# Reshaping a nanobody's interface with the ribonuclease P protein

On the ribonuclease P protein component of *Effusibacillus*, this nanobody covers a patch of β-sheet and the helices beside it. The surface offers aromatic and aliphatic side chains, along with serines, glutamines and two adjacent lysines.

Target sequence: MNSIHRLKDNRDFQKVFQKGKSFANRYLVLYHAPNQLDHYRVGFSVSKKVGNAVVRNRVKRYLREAVRAEGPDPSLPVDFVIIARPSSAGLDFDGFRKNLVHLLMKTGYIKKESRVNK

Starting nanobody: QVQLQESGGGLVQAGGSLRLSCAASGNSVIGLVRGWYRQAPGKEREFVAGINWEGDTKYADSVKGRFTISRDNAKNTVYLQMNSLKPEDTAVYYCAVWFTTDIDDERPERYWGQGTQVTVSS

Predicted starting complex, target first:
Amino acid sequence: MNSIHRLKDNRDFQKVFQKGKSFANRYLVLYHAPNQLDHYRVGFSVSKKVGNAVVRNRVKRYLREAVRAEGPDPSLPVDFVIIARPSSAGLDFDGFRKNLVHLLMKTGYIKKESRVNK
Amino acid sequence: QVQLQESGGGLVQAGGSLRLSCAASGNSVIGLVRGWYRQAPGKEREFVAGINWEGDTKYADSVKGRFTISRDNAKNTVYLQMNSLKPEDTAVYYCAVWFTTDIDDERPERYWGQGTQVTVSS
Repeated sequence: MNSIHRLKDNRDFQKVFQKGKSFANRYLVLYHAPNQLDHYRVGFSVSKKVGNAVVRNRVKRYLREAVRAEGPDPSLPVDFVIIARPSSAGLDFDGFRKNLVHLLMKTGYIKKESRVNK
Repeated sequence: QVQLQESGGGLVQAGGSLRLSCAASGNSVIGLVRGWYRQAPGKEREFVAGINWEGDTKYADSVKGRFTISRDNAKNTVYLQMNSLKPEDTAVYYCAVWFTTDIDDERPERYWGQGTQVTVSS
């Protein structure tokens, strides 16, 4: 089962923004805050300037799949919000994956060695 | 915790201009909507202007065409350029961070600065 726990409630998003820390690159912003659960949750916010509803839904799908592929330890008690910036509109899946990895490494939630299976 | 530091308030004659600044530090405001509100004596705090990360803006009808909100994301600073000031603009001006990325959110949770006084004399 590779399902991802999603942030669903607008109030949960606001709590992460209010209490959390963030780090950004050109394409994405990652907010993160501790939660009281035994697993991480992730919410997605896609800028209206990324595109129409079809494009924005594609971007959310790419981000969801990137989290599934590259996400931290499932038991981590952290809420994440990933903001897709307008500059991300031209990225393919690999572009979203690499930029998510960059943010997760810079915030310390994943390690470079854990993704390189040698 | 986010920290907001307003500056640029003061006393100005009617028809004059002021530029307010609000620098954010401490916790992150990256990607969040920023805004300006004001409160005149005996009145409720009212929305003046807002700006999202991408630069989309909203204004209260009473200030459209006279006030301009802008932001410098590298400095985490927002500005309110106030031109053609009227005595009715006299108020304490508060900068705010909205805990949302959506400038169309009608009642976001917000964090307020301490405020800066703007007084417009006749």

All structures and effects on binding described here are computed, not measured. Numbering runs sequentially along each chain, without an antibody scheme.

Initially, the binder's I30, L32, F99 and T101 cover a largely nonpolar area that includes target F17, V29, Y31 and I83, while its E54, D56 and D104 meet the target's K48/K49 pair. Each mutant is built on the incumbent, the best design so far, and compared with it.

## 1. S28Y

S28Y in CDR1 is predicted to weaken binding greatly. The serine only grazes target S22 and Y31, yet with tyrosine the nanobody cannot be placed reliably. There may be too little room here for an aromatic ring.

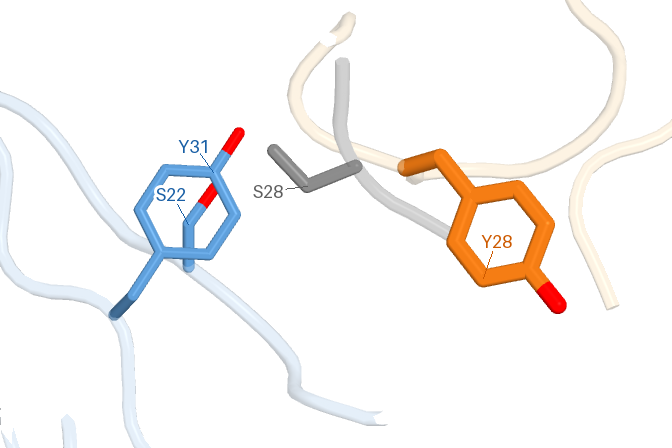
S28Y laid onto the earlier pose near target S22 and Y31, with the old side chain gray, the new one orange and target residues blue. Dashes in these pictures mark polar contacts in a single prediction; a bond that most other predictions lack is treated as absent in the text.

## 2. E109I

With E109I in CDR3, predicted affinity is higher. Both residues rest against target Q14 and hydrogen-bond to it through their backbone, so the contacts do not explain the gain. An uncharged, branched side chain may simply suit this helix face better. The mutant becomes the incumbent.

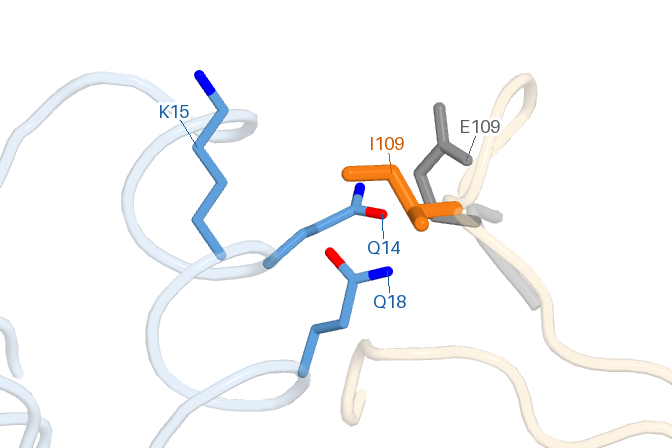
E109I beside target Q14, K15 and Q18.

## 3. S28L+D56E+P108N

Predicted affinity is much lower for S28L+D56E+P108N, which alters all three CDRs. In the incumbent, S28 hydrogen-bonds to target S22, while D56 and P108 merely brush target K49 and Q14, respectively. The mutant has no dependable pose. Leucine's lack of a hydroxyl is a plausible cause, though the other substitutions may contribute.

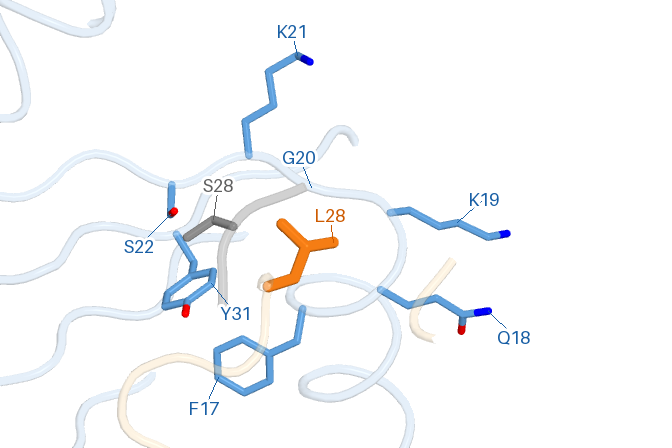
S28L near target F17 through S22 and Y31.

## 4. S28I+E54D+I109E

S28I+E54D+I109E sharply lowers predicted affinity. It removes the hydroxyl that bonds to target S22, shortens the CDR2 acid lying against target K49 and P86, and restores the less favored glutamate beside target Q14. No convincing complex emerges, and the loss cannot be divided among the three.

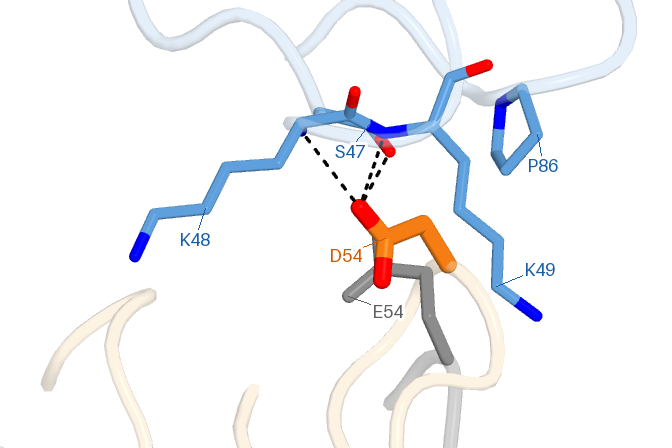
E54D beside target S47, K48, K49 and P86.

## 5. D102G

The CDR3 substitution D102G is predicted to make binding much weaker. Aspartate has only a marginal contact with target K48, too little to explain why the mutant lacks a reliable pose. Glycine may loosen the loop, or the lost negative charge may matter near the target's lysines.

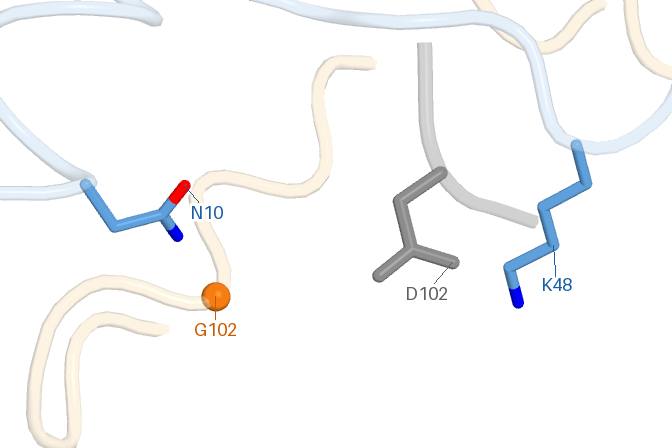
D102G laid onto the earlier pose, with target N10 and K48.

## 6. V29F+F99E+I109M

For V29F+F99E+I109M, predicted affinity falls steeply. In the incumbent, CDR3's F99 nestles against target Q14, F17 and Q18, binder V29 skims target Y31, and I109 meets target Q14. The mutant's placement is uncertain. Putting a carboxylate where an aromatic ring packs is probably costly, but that change is not isolated here.

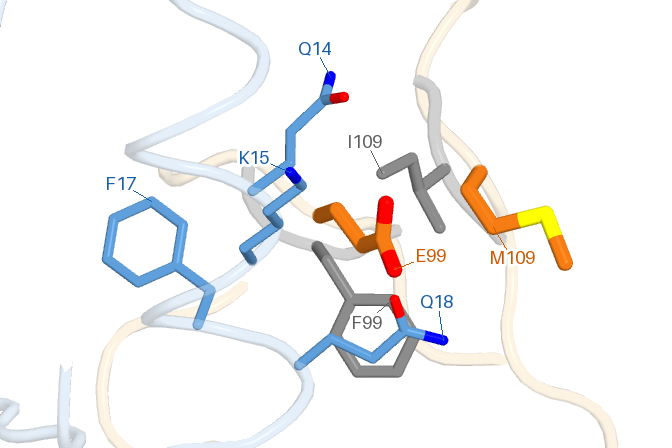
F99E and I109M near target Q14, K15, F17 and Q18.

## 7. T101P

T101P in CDR3 is predicted to weaken binding. Threonine contacts target F17 and I83 and hydrogen-bonds to target S45. Proline, with neither a hydroxyl nor a backbone NH, touches target S45, S47 and I83 without that bond.

The nanobody shifts, gaining contacts from V2 to target Q18 and from N27 to target F17. These apparently do not repay the losses, which include the salt bridge from D104 to target K48 and the backbone bond from I109 to target Q14.

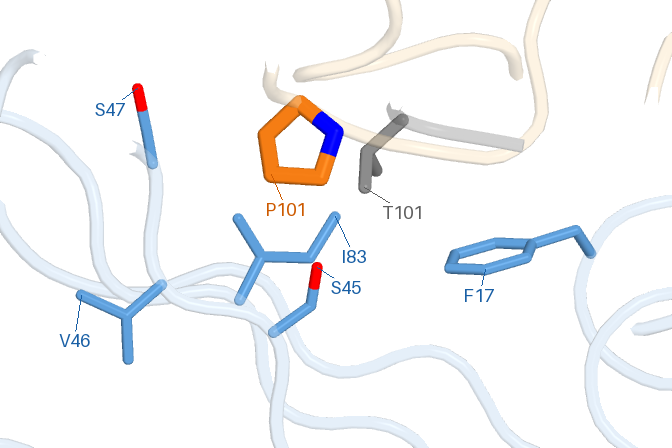
T101P among target F17, S45, V46, S47 and I83.

## 8. S28I

On its own, S28I gives far lower predicted affinity. Isoleucine cannot reproduce serine's side-chain hydrogen bond to target S22, and no trustworthy pose is found. Together with the tyrosine result, this suggests that the site suits a small polar residue. This substitution could also have been enough to account for mutant 4.

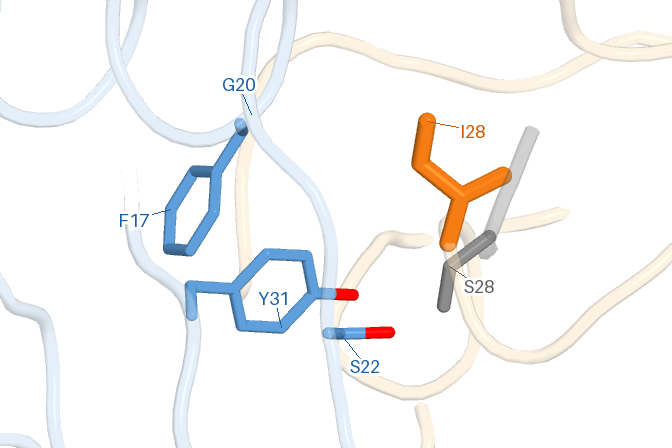
S28I near target F17, G20, S22 and Y31.

## 9. F99N

Binding is predicted to be much weaker with F99N. The broad ring that lies against target Q14, F17 and Q18 gives way to a small amide, and the nanobody no longer settles into a clear position. This single change suggests that nonpolar packing on the target helix anchors CDR3.

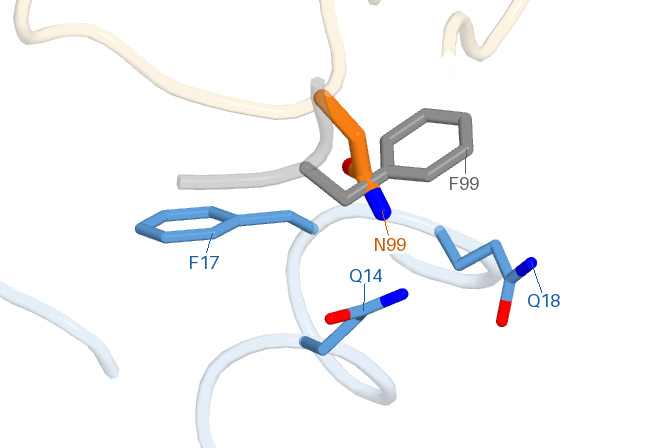
F99N facing target Q14, F17 and Q18.

## 10. V29I+N52D+E54D

V29I+N52D+E54D is predicted to strengthen binding. Binder residue 29 still only skims target Y31, and residue 52 in CDR2 has no persistent target contact before or after. D54 keeps glutamate's packing against target K49 and P86, adding a hydrogen bond to target S47 and a backbone bond to K49.

The shorter acid may fit this basic edge better, although the starting design's E54 also makes those bonds and no substitution is tested alone. All three join I109 in the new incumbent.

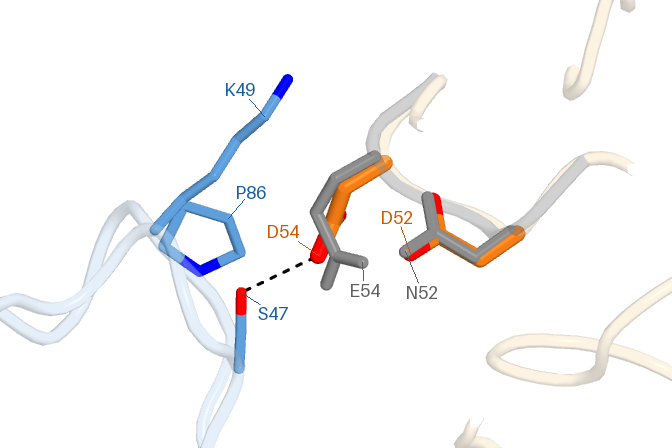
E54D and N52D near target S47, K49 and P86.

## 11. D56W+D105Y+P108T

With D56W+D105Y+P108T, predicted affinity is far lower. W56 makes fuller contact with target K49 than aspartate does, but CDR3 loses D105's hydrogen bonds to target N10 and Q14. Y105 only grazes target K60, and T108 lacks proline's light contact with target Q14.

In the shifted pose, CDR1 gains backbone bonds, while S28 loses its bond to target S22 and I109 leaves target Q14. A poorer hold on that helix may explain the result.

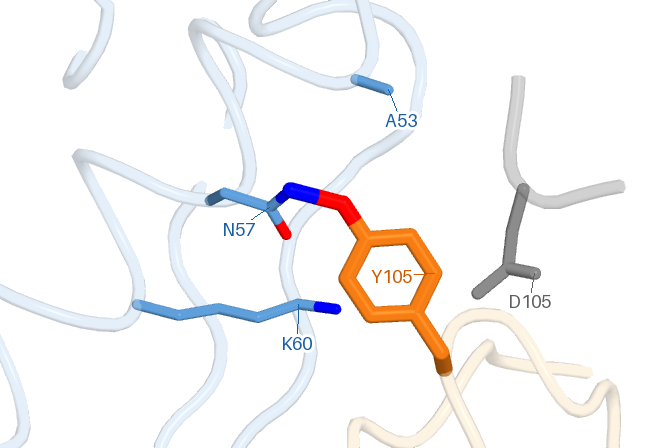
D105Y near target A53, N57 and K60, with the old binder laid onto the new pose.

## 12. I29V+D54E+W98F

A large drop in predicted affinity follows I29V+D54E+W98F. Binder residue 29 stays marginal, and neither aromatic at CDR3 position 98 steadily touches the target. E54 keeps target P86 but trades target S47 and K49 for a salt bridge to target R85.

As the pose moves, D52 pairs with target K49, but F99 loses target Q14 and Q18 and T101 loses target F17. The longer acid or altered loop support from residue 98 could be responsible.

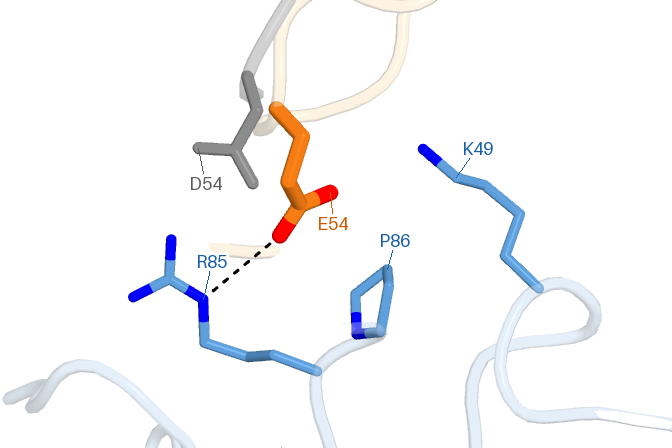
D54E near target K49, R85 and P86, with the old binder laid onto the new pose.

## 13. T100I

T100I in CDR3 is predicted to weaken binding severely. Threonine lightly touches target Q14 and F17, whereas isoleucine lies against target V46 and K48 and bonds through its backbone to target S45. The repositioned nanobody gains bonds near target Q18, but D54 loses target S47 and K49. More local contact seems to come at the expense of the overall fit.

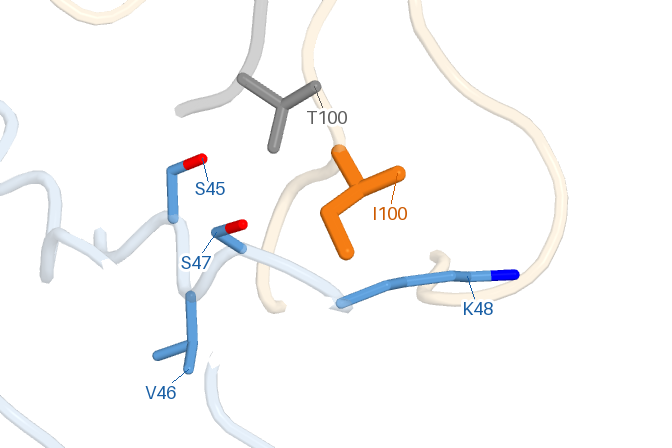
T100I beside target S45 through K48, with the old binder laid onto the new pose.

## 14. I30N+L32V+F99Y

Predicted affinity is much lower with I30N+L32V+F99Y. In CDR1, N30 keeps the backbone bond to target Y31 but exchanges packing on target V29 for a hydrogen bond to target S22. V32 and Y99 still reach target F17, though Y99 loses target Q14 and Q18. The pose shifts and D54 parts from target S47 and K49. Together, the substitutions may leave too little nonpolar surface to seat the binder.

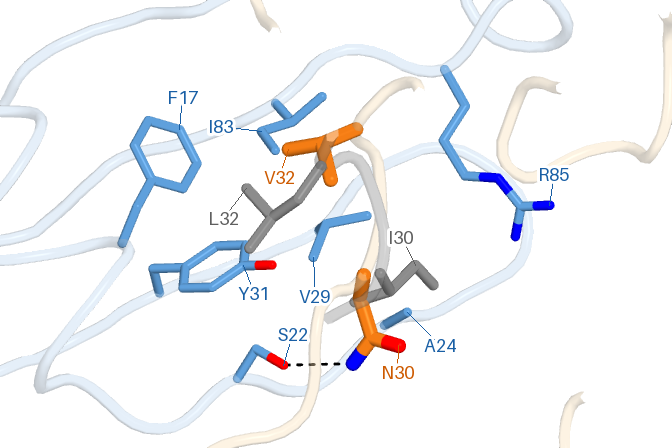
I30N and L32V near target F17, S22, A24, V29 and Y31.

## 15. N27Y+L32E+P108N

The combination N27Y+L32E+P108N greatly weakens predicted binding. In the incumbent, N27 in CDR1 brushes target Q18 and G20, P108 brushes target Q14, and L32 presses against target F17. The mutant yields no reliable arrangement. A charge beside that phenyl ring is a likely liability, though added bulk at 27 or the lost proline could also matter.

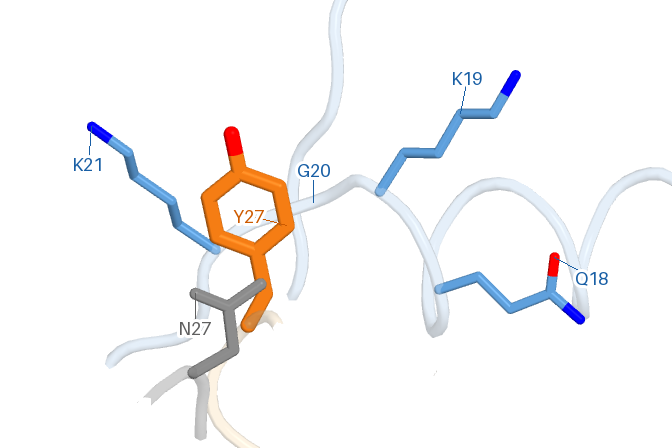
N27Y beside target Q18, K19, G20 and K21.

## 16. N27T+S28T+I30T

N27T+S28T+I30T, all in CDR1, leaves predicted affinity far lower. T27 gains a hydrogen bond to the backbone of target G20, and T28 preserves the bond to target S22. T30 retains its backbone bond to target Y31 but loses the packing against target V29.

In the altered pose, D52 reaches target K49 and W53 meets target R85, while D54 loses target S47 and K49. Keeping CDR1's hydrogen bonds appears insufficient, perhaps because its nonpolar packing is needed too.

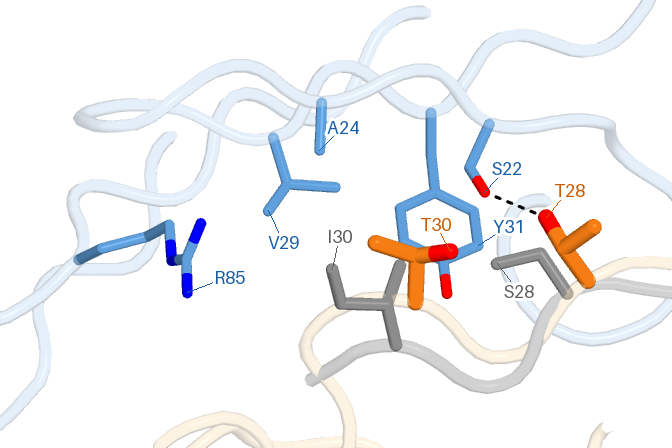
I30T and S28T near target S22, A24, V29 and Y31.

## 17. I109Y

Predicted affinity is lower for I109Y. Tyrosine maintains the packing and backbone bond with target Q14 but lacks the contact with target R11 that isoleucine makes in the incumbent. Elsewhere, N27 gains a bond to the backbone of target Q18. A compact aliphatic side chain seems to suit this helix better than either tyrosine or glutamate.

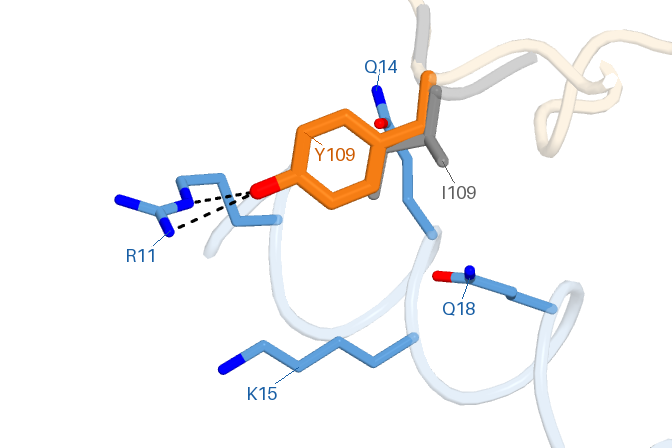
I109Y beside target R11, Q14, K15 and Q18.

## 18. L32F+R107Y+P108S

L32F+R107Y+P108S is predicted to weaken binding greatly. The incumbent's L32 sits against target F17, while R107 and P108 in CDR3 make only glancing contact with target Q14. With no dependable pose for the mutant, the cause remains open: phenylalanine may crowd the target's ring, or the other substitutions may reshape CDR3.

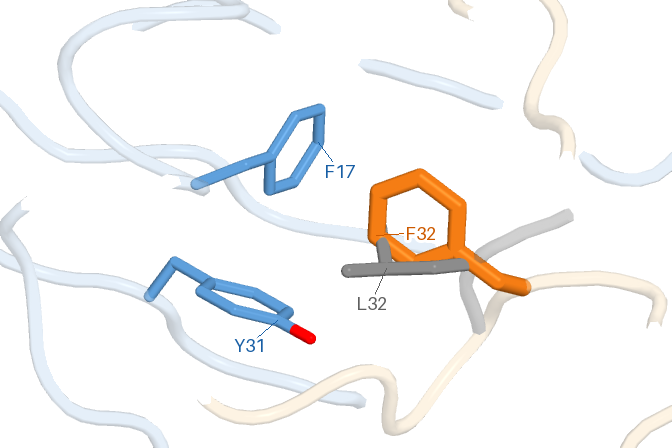
L32F beside target F17 and Y31.

## The resulting design

The best design is mutant 10, carrying V29I+N52D+E54D+E109I relative to the start. Its predicted affinity is much higher than the starting nanobody's, and its interface is modelled with confidence.

Final nanobody: QVQLQESGGGLVQAGGSLRLSCAASGNSIIGLVRGWYRQAPGKEREFVAGIDWDGDTKYADSVKGRFTISRDNAKNTVYLQMNSLKPEDTAVYYCAVWFTTDIDDERPIRYWGQGTQVTVSS

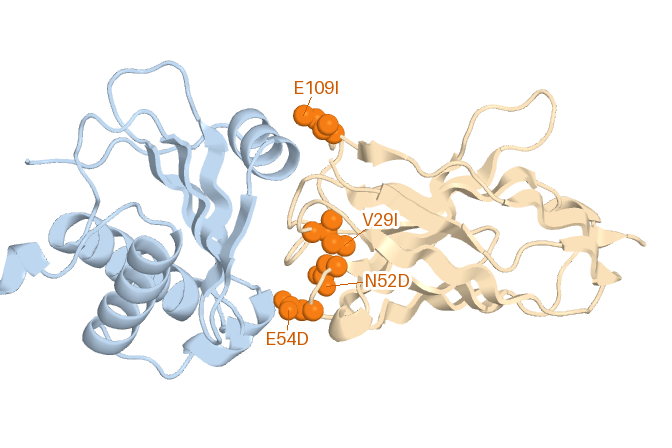
The whole final complex, with the target pale blue, the binder pale orange and side chains that differ from the start as orange spheres.

## What this target wants from a binder

The predictions favor a nonpolar center: binder I30 against target V29, L32 against target F17, and phenylalanine at 99 across target Q14, F17 and Q18. T101 combines packing on target F17 and I83 with a hydrogen bond to target S45. At 109, isoleucine is favored beside target R11 and Q14, the only gain traced to a single substitution.

Around that center, they favor short polar side chains: serine at 28 for target S22, and aspartates at 54 for target S47 and K49, at 104 for target K48, and at 105 for target N10 and Q14. The benefit of D54 is seen only together with binder I29 and D52, and D104's role rests on its modelled contact alone.

The predictions argue against bulk at binder position 28, a small polar residue at 99, isoleucine at 100, proline at 101 and glycine at 102. Polar replacements at 30 and 32 also look unfavorable, though they appear only in combinations. New contacts deserve caution when they move the whole nanobody, since every mutant with a shifted pose has lower predicted affinity despite the contacts it gains.